Side-chain replacements in a minibinder against a DNA polymerase V subunit

The target is the autoproteolytic subunit of the bacterial translesion error-prone DNA polymerase V.

Target sequence: MNIYIPTISELNLPFYASCVPAGFPSPAEDYEEGRLDLNDFIEHPSATFFVRASGDSMIEAGIYPGDLLIVDRSLEARHNSIVIAVINGEMTLKRLIKRAEGSYLKADNPSYPNIALTEDSYIWGVVKNSVRDLE

Starting minibinder sequence: GPRTNASDYTQRELEPIYTEVAREVIREQGVELPEPAIEWFAFKTMLKLPRDGTLEEGKALMRRLALELALAFQQDPERRAKIEALLAQ

Predicted starting complex, target first:
């Protein structure tokens, strides 16, 4: 069995404020504005998990199969949160839609139906970020 | 009334129950694992456990699988042998 045990260490790298243009070339005037450690984006390390996305149910939210999801179990899910939920004993990645008459889960992919939340379903964690290997 | 079957509980109710079982085993065997690792193990294991038996049967299955996890991380030969003996029962 493969168990991932996260290790948090400092990795402070240069951060530059200037944006890289995607359209017209321009001279970039960059200077180091400071240092950035990606671990600083993890608000609650003791409640945070790294999970691989599978399938394409959230493709229109920019989450692709194989993306690494950063999931925080200490957060309360809100309307429009992307969540990992347990439905019928299976883990699923969906968007939470909260309504006065009842909440449901929605895929950000029109090929998938909405799923009503029941007493036997629950939200396991809130997806805060995704990381994609573009190579 | 008393709920004796695993199916009398929702999985939301079972998750902390099974996590505590796993935590207790890991602590008893002297293995150091981060709490999120124990929680992830218990959650993933819970999703695979049968729900057609008693709660105590489900906890016993969780305990057995947590002992296998403990064995995978235990480095002391004497403690490893004790875990292996427990698993052989």
């Amino acid at each position: 069995m493969n168990i991932y045990i996260p290790t948090i260490s400092e990795l402070n790298l240069p951060f530059y404020a200037s944006c890289v243009p995607a359209g017209f070339p321009s001279p970039a005037e960059d200077y180091e504005e400071g240092r950035l450690d990606l671990n600083d984006f993890i608000e609650h390390p003791s409640a945070t998990f790294f999970v691989r996305a599978s399938g394409d149910s959230m493709i229109e939210a920019g989450i692709y199969p194989g993306d690494l999801l950063i999931v925080d179990r200490s957060l309360e899910a809100r309307h429009n949160s992307i969540v990992i939920a347990v439905i019928n004993g299976e883990m699923t990645l969906k968007r939470l839609i909260k309504r006065a008459e009842g909440s449901y889960l929605k895929a950000d992919n029109p090929s998938y139906p909405n799923i009503a939340l029941t007493e036997d379903s629950y939200i396991w964690g809130v997806v805060k970020n995704s990381v994609r290997d573009l190579e | 009334g008393p709920r004796t079957n695993a199916s009398d509980y929702t999985q939301r109710e079972l998750e902390p129950i099974y996590t505590e079982v796993a935590r207790e085993v890991i602590r008893e065997q002297g293995v150091e694992l981060p709490e999120p690792a124990i929680e992830w193990f218990a959650f993933k294991t819970m999703l695979k456990l049968p729900r057609d038996g008693t709660l105590e049967e489900g906890k016993a299955l969780m305990r057995r699988l947590a002992l296998e996890l403990a064995l995978a991380f235990q480095q002391d030969p004497e403690r490893r042998a004790k875990i292996e003996a427990l698993l052989a029962q």

All structures and binding effects described here are predicted by computation, and none is measured in the laboratory.

The first trial makes the replacement F41W in the binder's second helix. Predicted affinity is about that of the parent sequence, meaning the best design so far. Phe41 only grazes target Ile3, and the larger Trp41 finds no steady contact. A salt bridge between binder Glu39 and target Arg73 also disappears, at no evident cost. The replacement is not carried forward.

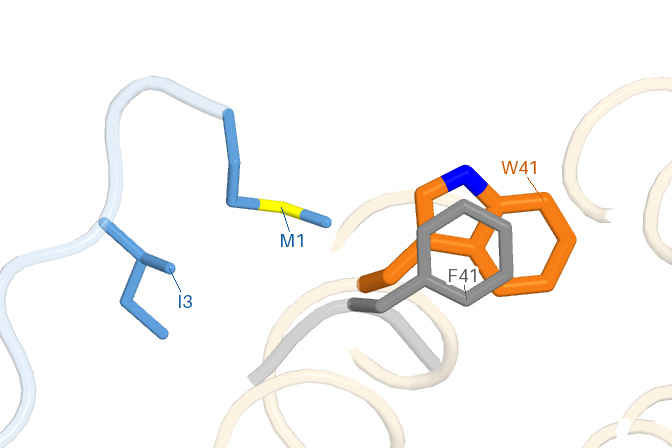
F41W beside target Met1 and Ile3, with the old side chain in gray, the new one in orange and target residues in blue. Only one of the repeated predictions is pictured each time, with dashes for its possible hydrogen bonds; some don't hold up in repeat predictions, and the text doesn't count them.

For F43Y, also in the second helix, computed affinity falls relative to the parent sequence. Phe43 rests against a hydrophobic patch formed by target Val86, Met91 and Trp124, whereas the tyrosine variant cannot be placed on the target with confidence. The added hydroxyl may crowd this patch or be costly to bury there, and Phe43 stays.

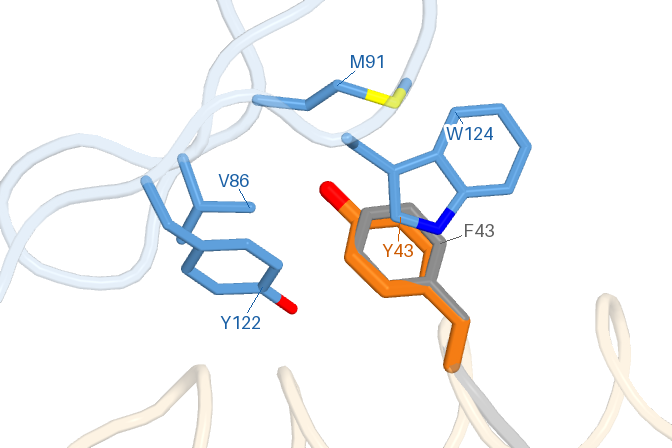
F43Y laid onto the earlier design's pose, with target Val86, Met91, Tyr122 and Trp124.

The R12W replacement, in the first helix, is expected to leave the binder less able to bind the target. Arg12 lies against target Tyr122, and with tryptophan no reliable bound arrangement emerges. Although aromatic rings can stack, a rigid indole may fit this spot less readily than a flexible polar side chain. The replacement is set aside.

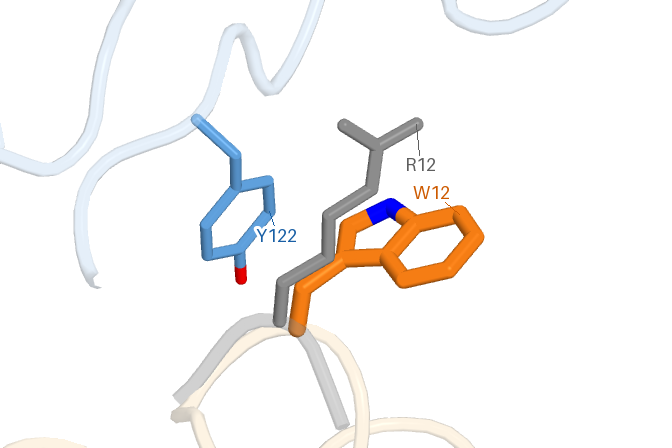
R12W beside target Tyr122.

With L47I, in the second helix, modelled affinity is diminished. Leu47 sits against target Gly89, but the variant's position on the target is uncertain. Because glycine has no side chain, packing here means fitting closely against backbone, and the branch near isoleucine's own main chain may be the wrong shape for that. Leucine is kept.

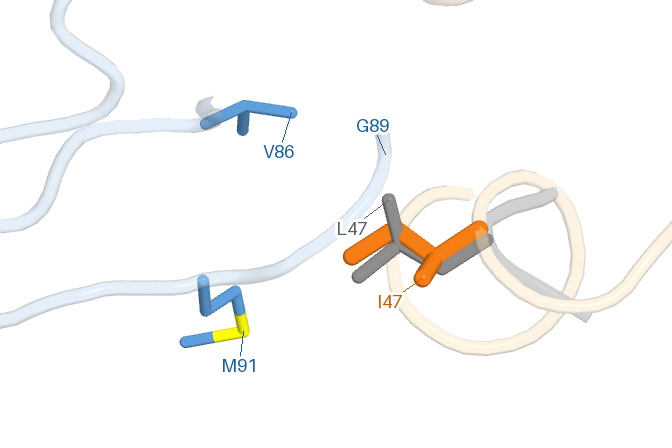
L47I with target Val86, Gly89 and Met91.

For E39F, in the second helix, predicted affinity drops below that of the parent sequence. Glu39 touches target Phe49 and forms a salt bridge with target Arg73, while the variant yields no dependable complex and is discarded. Phenylalanine cannot form that bridge, but F41W loses it without penalty, so the bulk or hydrophobicity of the ring may matter more.

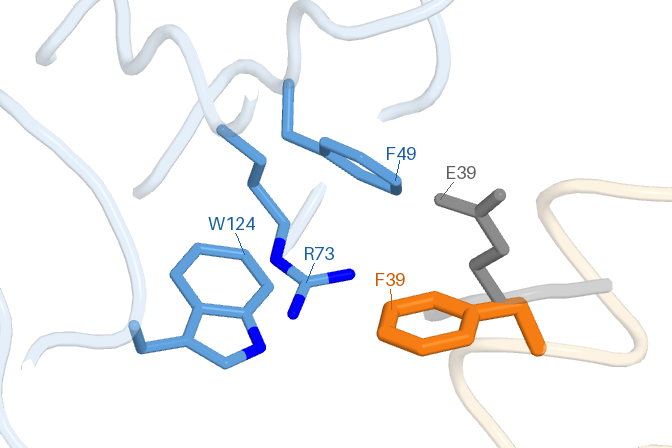
E39F with target Phe49, Arg73 and Trp124.

The T10V replacement, in the loop before the first helix, is predicted to weaken binding. Thr10 contacts target Asp120, and the valine variant has no well-defined placement. The two side chains are similar in size, but valine has a methyl in place of the hydroxyl, which plausibly makes it a poorer neighbour for a carboxylate. Thr10 remains.

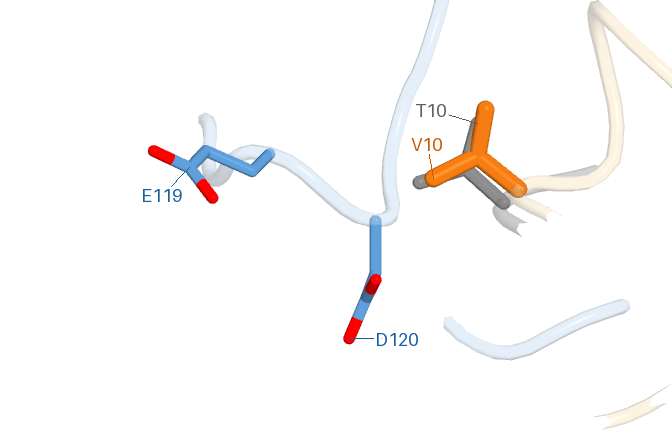
T10V beside target Glu119 and Asp120.

With E15Q, in the first helix, computed affinity is reduced from that of the parent sequence. Glu15 forms a salt bridge with target Arg73 and hydrogen bonds with target Tyr122 and Trp124. The variant gives no trustworthy bound structure. Since glutamine preserves the shape of glutamate while removing its charge, the carboxylate itself appears to matter, and Glu15 is kept.

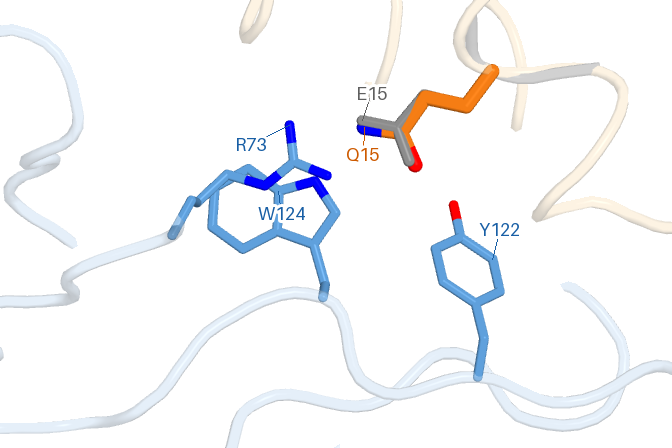
E15Q laid onto the earlier design's pose, with target Arg73, Tyr122 and Trp124.

For Q11K, at the start of the first helix, modelled affinity falls. Gln11 brushes target Val86, Gly89, Asp120 and Tyr122, and the lysine variant does not settle convincingly on the target. Lysine could in principle pair with Asp120, but the other neighbours offer largely nonpolar surface that may accommodate a charge poorly. The parent sequence is unchanged.

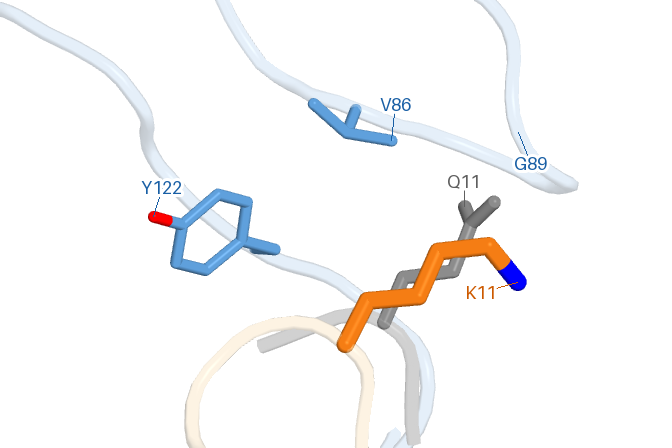
Q11K with target Val86, Gly89 and Tyr122.

The P36Q replacement, near the start of the second helix, is expected to leave the binder better able to bind the target. Pro36 lies against target Ser46 and Phe49. Gln36 keeps both contacts and adds a hydrogen bond to the backbone of target Pro45, a bond that proline's side chain cannot make and a likely source of the gain. Elsewhere, binder Trp40 picks up contact with target Met1, and binder Glu39 loses its salt bridge to target Arg73. This variant becomes the parent sequence.

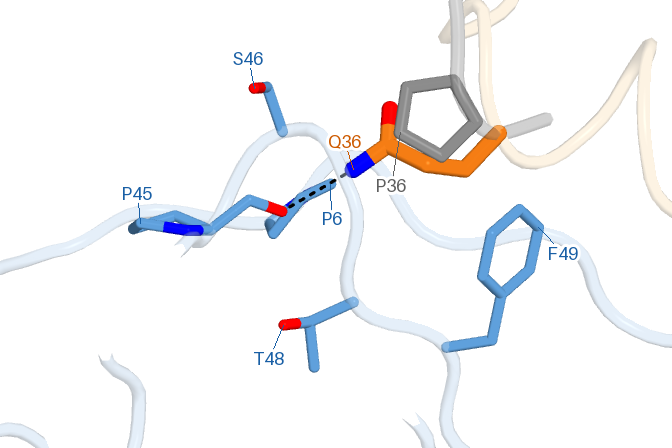
P36Q with target Pro6, Pro45, Ser46, Thr48 and Phe49.

With P34M, in the loop before the second helix, predicted affinity is essentially retained. Both Pro34 and Met34 rest on target Ile5. The longer side chain gains no further partner, suggesting that either nonpolar residue serves this contact, and proline stays.

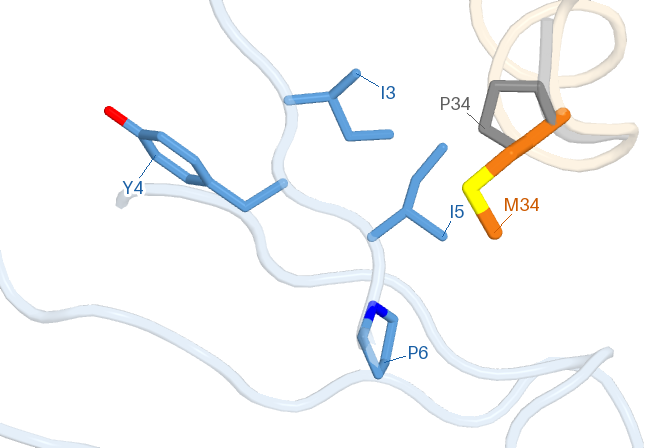
P34M beside target Ile3, Tyr4, Ile5 and Pro6.

For F43W, in the second helix, computed affinity falls steeply. Phe43 packs against target Val86, Met91 and Trp124 in the parent sequence, but no credible complex is found with tryptophan. The patch seems to suit a plain phenyl ring and to have little tolerance for one that is larger and carries a polar group. The replacement is rejected.

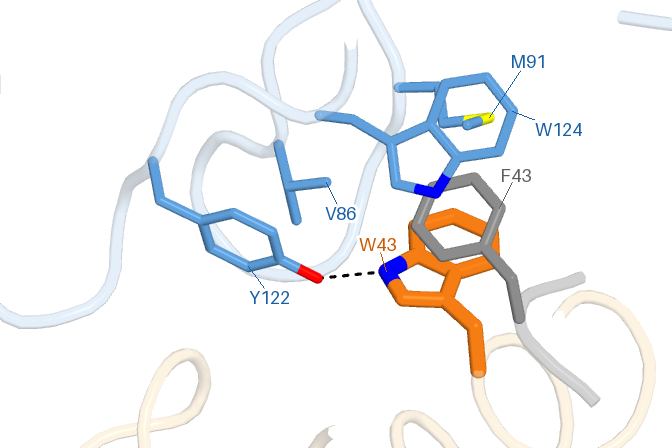
F43W with target Val86, Met91, Tyr122 and Trp124.

The F73V replacement, in the third helix, is predicted to leave the binder about as able to bind as before. Although Phe73 touches target Ile5 in the starting design, it has no steady target contact in the current parent sequence, and neither does Val73. This probably explains why the ring can be removed with so little effect. The replacement is not adopted.

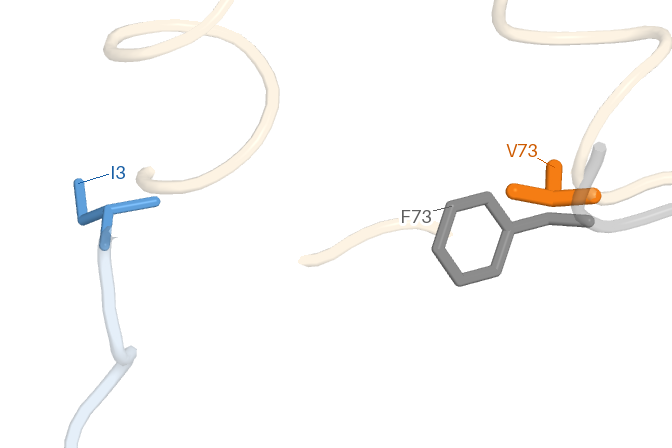
F73V with target Ile3.

When F43Y is tried again, now alongside Gln36, modelled affinity is greatly diminished. The packing of Phe43 against target Val86, Met91 and Trp124 once more gives way to an uncertain placement. The larger drop may partly reflect comparison with an improved parent sequence. In both backgrounds the hydroxyl appears ill suited to the patch, and Phe43 is kept.

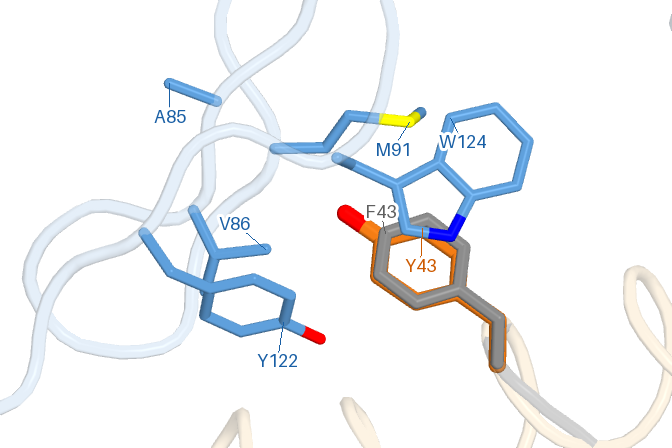
F43Y laid onto the earlier design's pose, with target Ala85, Val86, Met91, Tyr122 and Trp124.

For R12Q, in the first helix, predicted affinity rises above that of the parent sequence. Gln12 lies against target Tyr122 as Arg12 does, and binder Trp40 loses its contact with target Met1, so the contacts do not explain the gain. Taken with R12W, the result suggests that a smaller, neutral polar side chain suits this position. R12Q joins P36Q in the parent sequence.

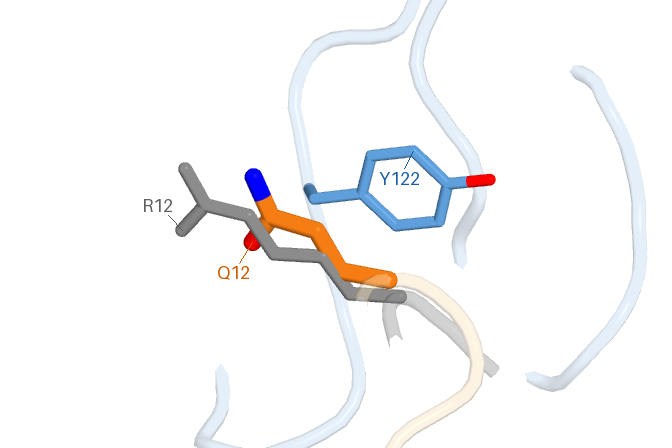
R12Q beside target Tyr122.

The Q11W replacement, at the start of the first helix, is expected to strengthen binding. In the current parent sequence, Gln11 makes a backbone hydrogen bond to target Asp120. Trp11 preserves that bond and also packs against target Val86, Gly89, Asp120 and Tyr122. The broad indole probably covers a surface that neither glutamine nor the slender, charged lysine engages well. Q11W is carried forward.

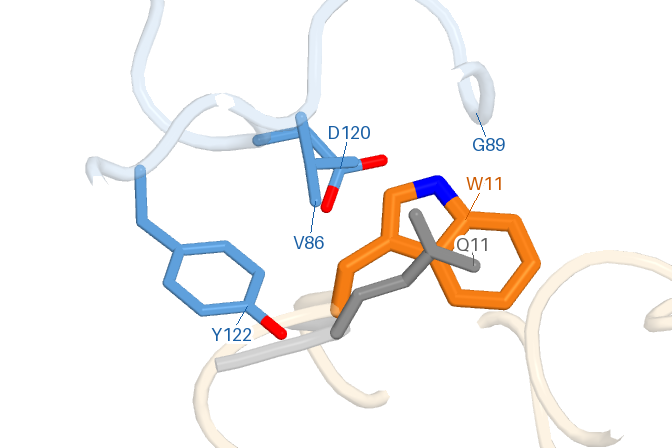
Q11W with target Val86, Gly89, Asp120 and Tyr122.

With Q36E, in the second helix, computed affinity is lower than that of the parent sequence. Gln36 touches target Ile5, Ser46 and Phe49 and hydrogen bonds to the backbone of target Pro45, whereas Glu36 keeps only the contact with Phe49. A proline backbone offers a carbonyl oxygen, to which an amide can donate a hydrogen bond and a charged carboxylate cannot. Loss of this donor is the likely cause, and Gln36 stays.

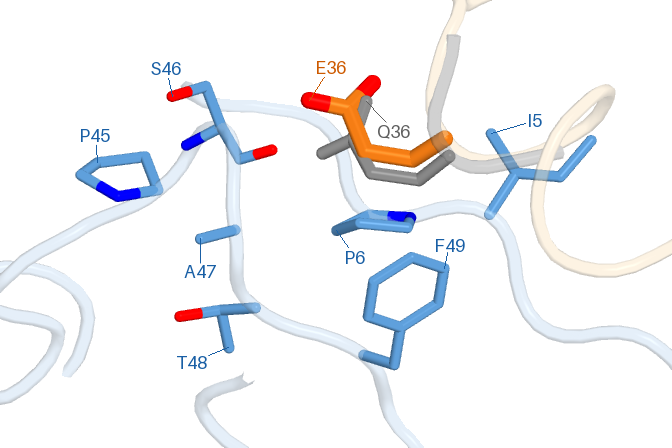
Q36E with target Ile5, Pro45, Ser46, Phe49 and their neighbours.

The best design overall combines Q11W, R12Q and P36Q. It is predicted to bind far better than the starting design, and its interface is modelled with confidence.

Final minibinder sequence: GPRTNASDYTWQELEPIYTEVAREVIREQGVELPEQAIEWFAFKTMLKLPRDGTLEEGKALMRRLALELALAFQQDPERRAKIEALLAQ

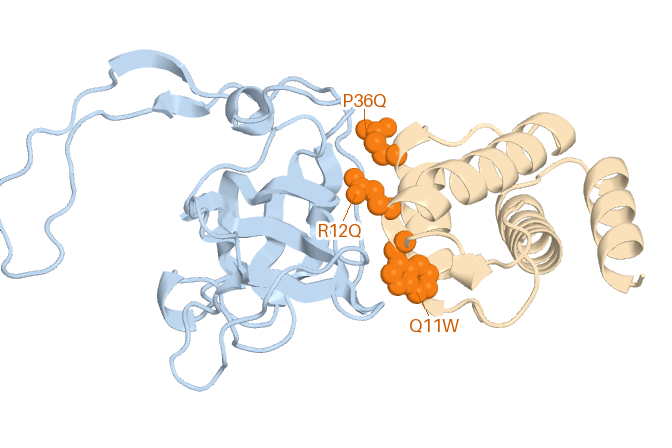
The whole final complex, with the target in pale blue, the binder in pale orange and the side chains that differ from the start as orange spheres.

The predictions favor a binder whose first two helices present aromatic side chains flanked by specific polar contacts. Binder Phe43 covers target Val86, Met91 and Trp124, and binder Trp11 spreads over target Val86, Gly89, Asp120 and Tyr122. Leucine is preferred to isoleucine at binder position 47, against target Val86 and Gly89. Binder Trp40 lies across target Met1, Ile3, Phe49, Val51, Met91 and Trp124, although no trial tests its contribution.

Among the polar positions, the predictions favor a carboxylate at binder position 15, facing target Arg73, Tyr122 and Trp124, and a hydrogen bond donor such as glutamine at position 36, facing the backbone of target Pro45. They also favor glutamine at binder position 12 and threonine at position 10. Binder Arg51 forms a salt bridge with target Asp120 in both the starting and final designs but is untested, while the bridge from binder Glu39 to target Arg73 appears dispensable.

Binder positions 34, 41 and 73 tolerate the replacements tried, without predicted benefit. The changes to avoid, according to the predictions, are a larger or more polar ring at position 43, a bulky aromatic at 12 or 39, lysine at 11, valine at 10, removal of the negative charge at 15 and introduction of one at 36.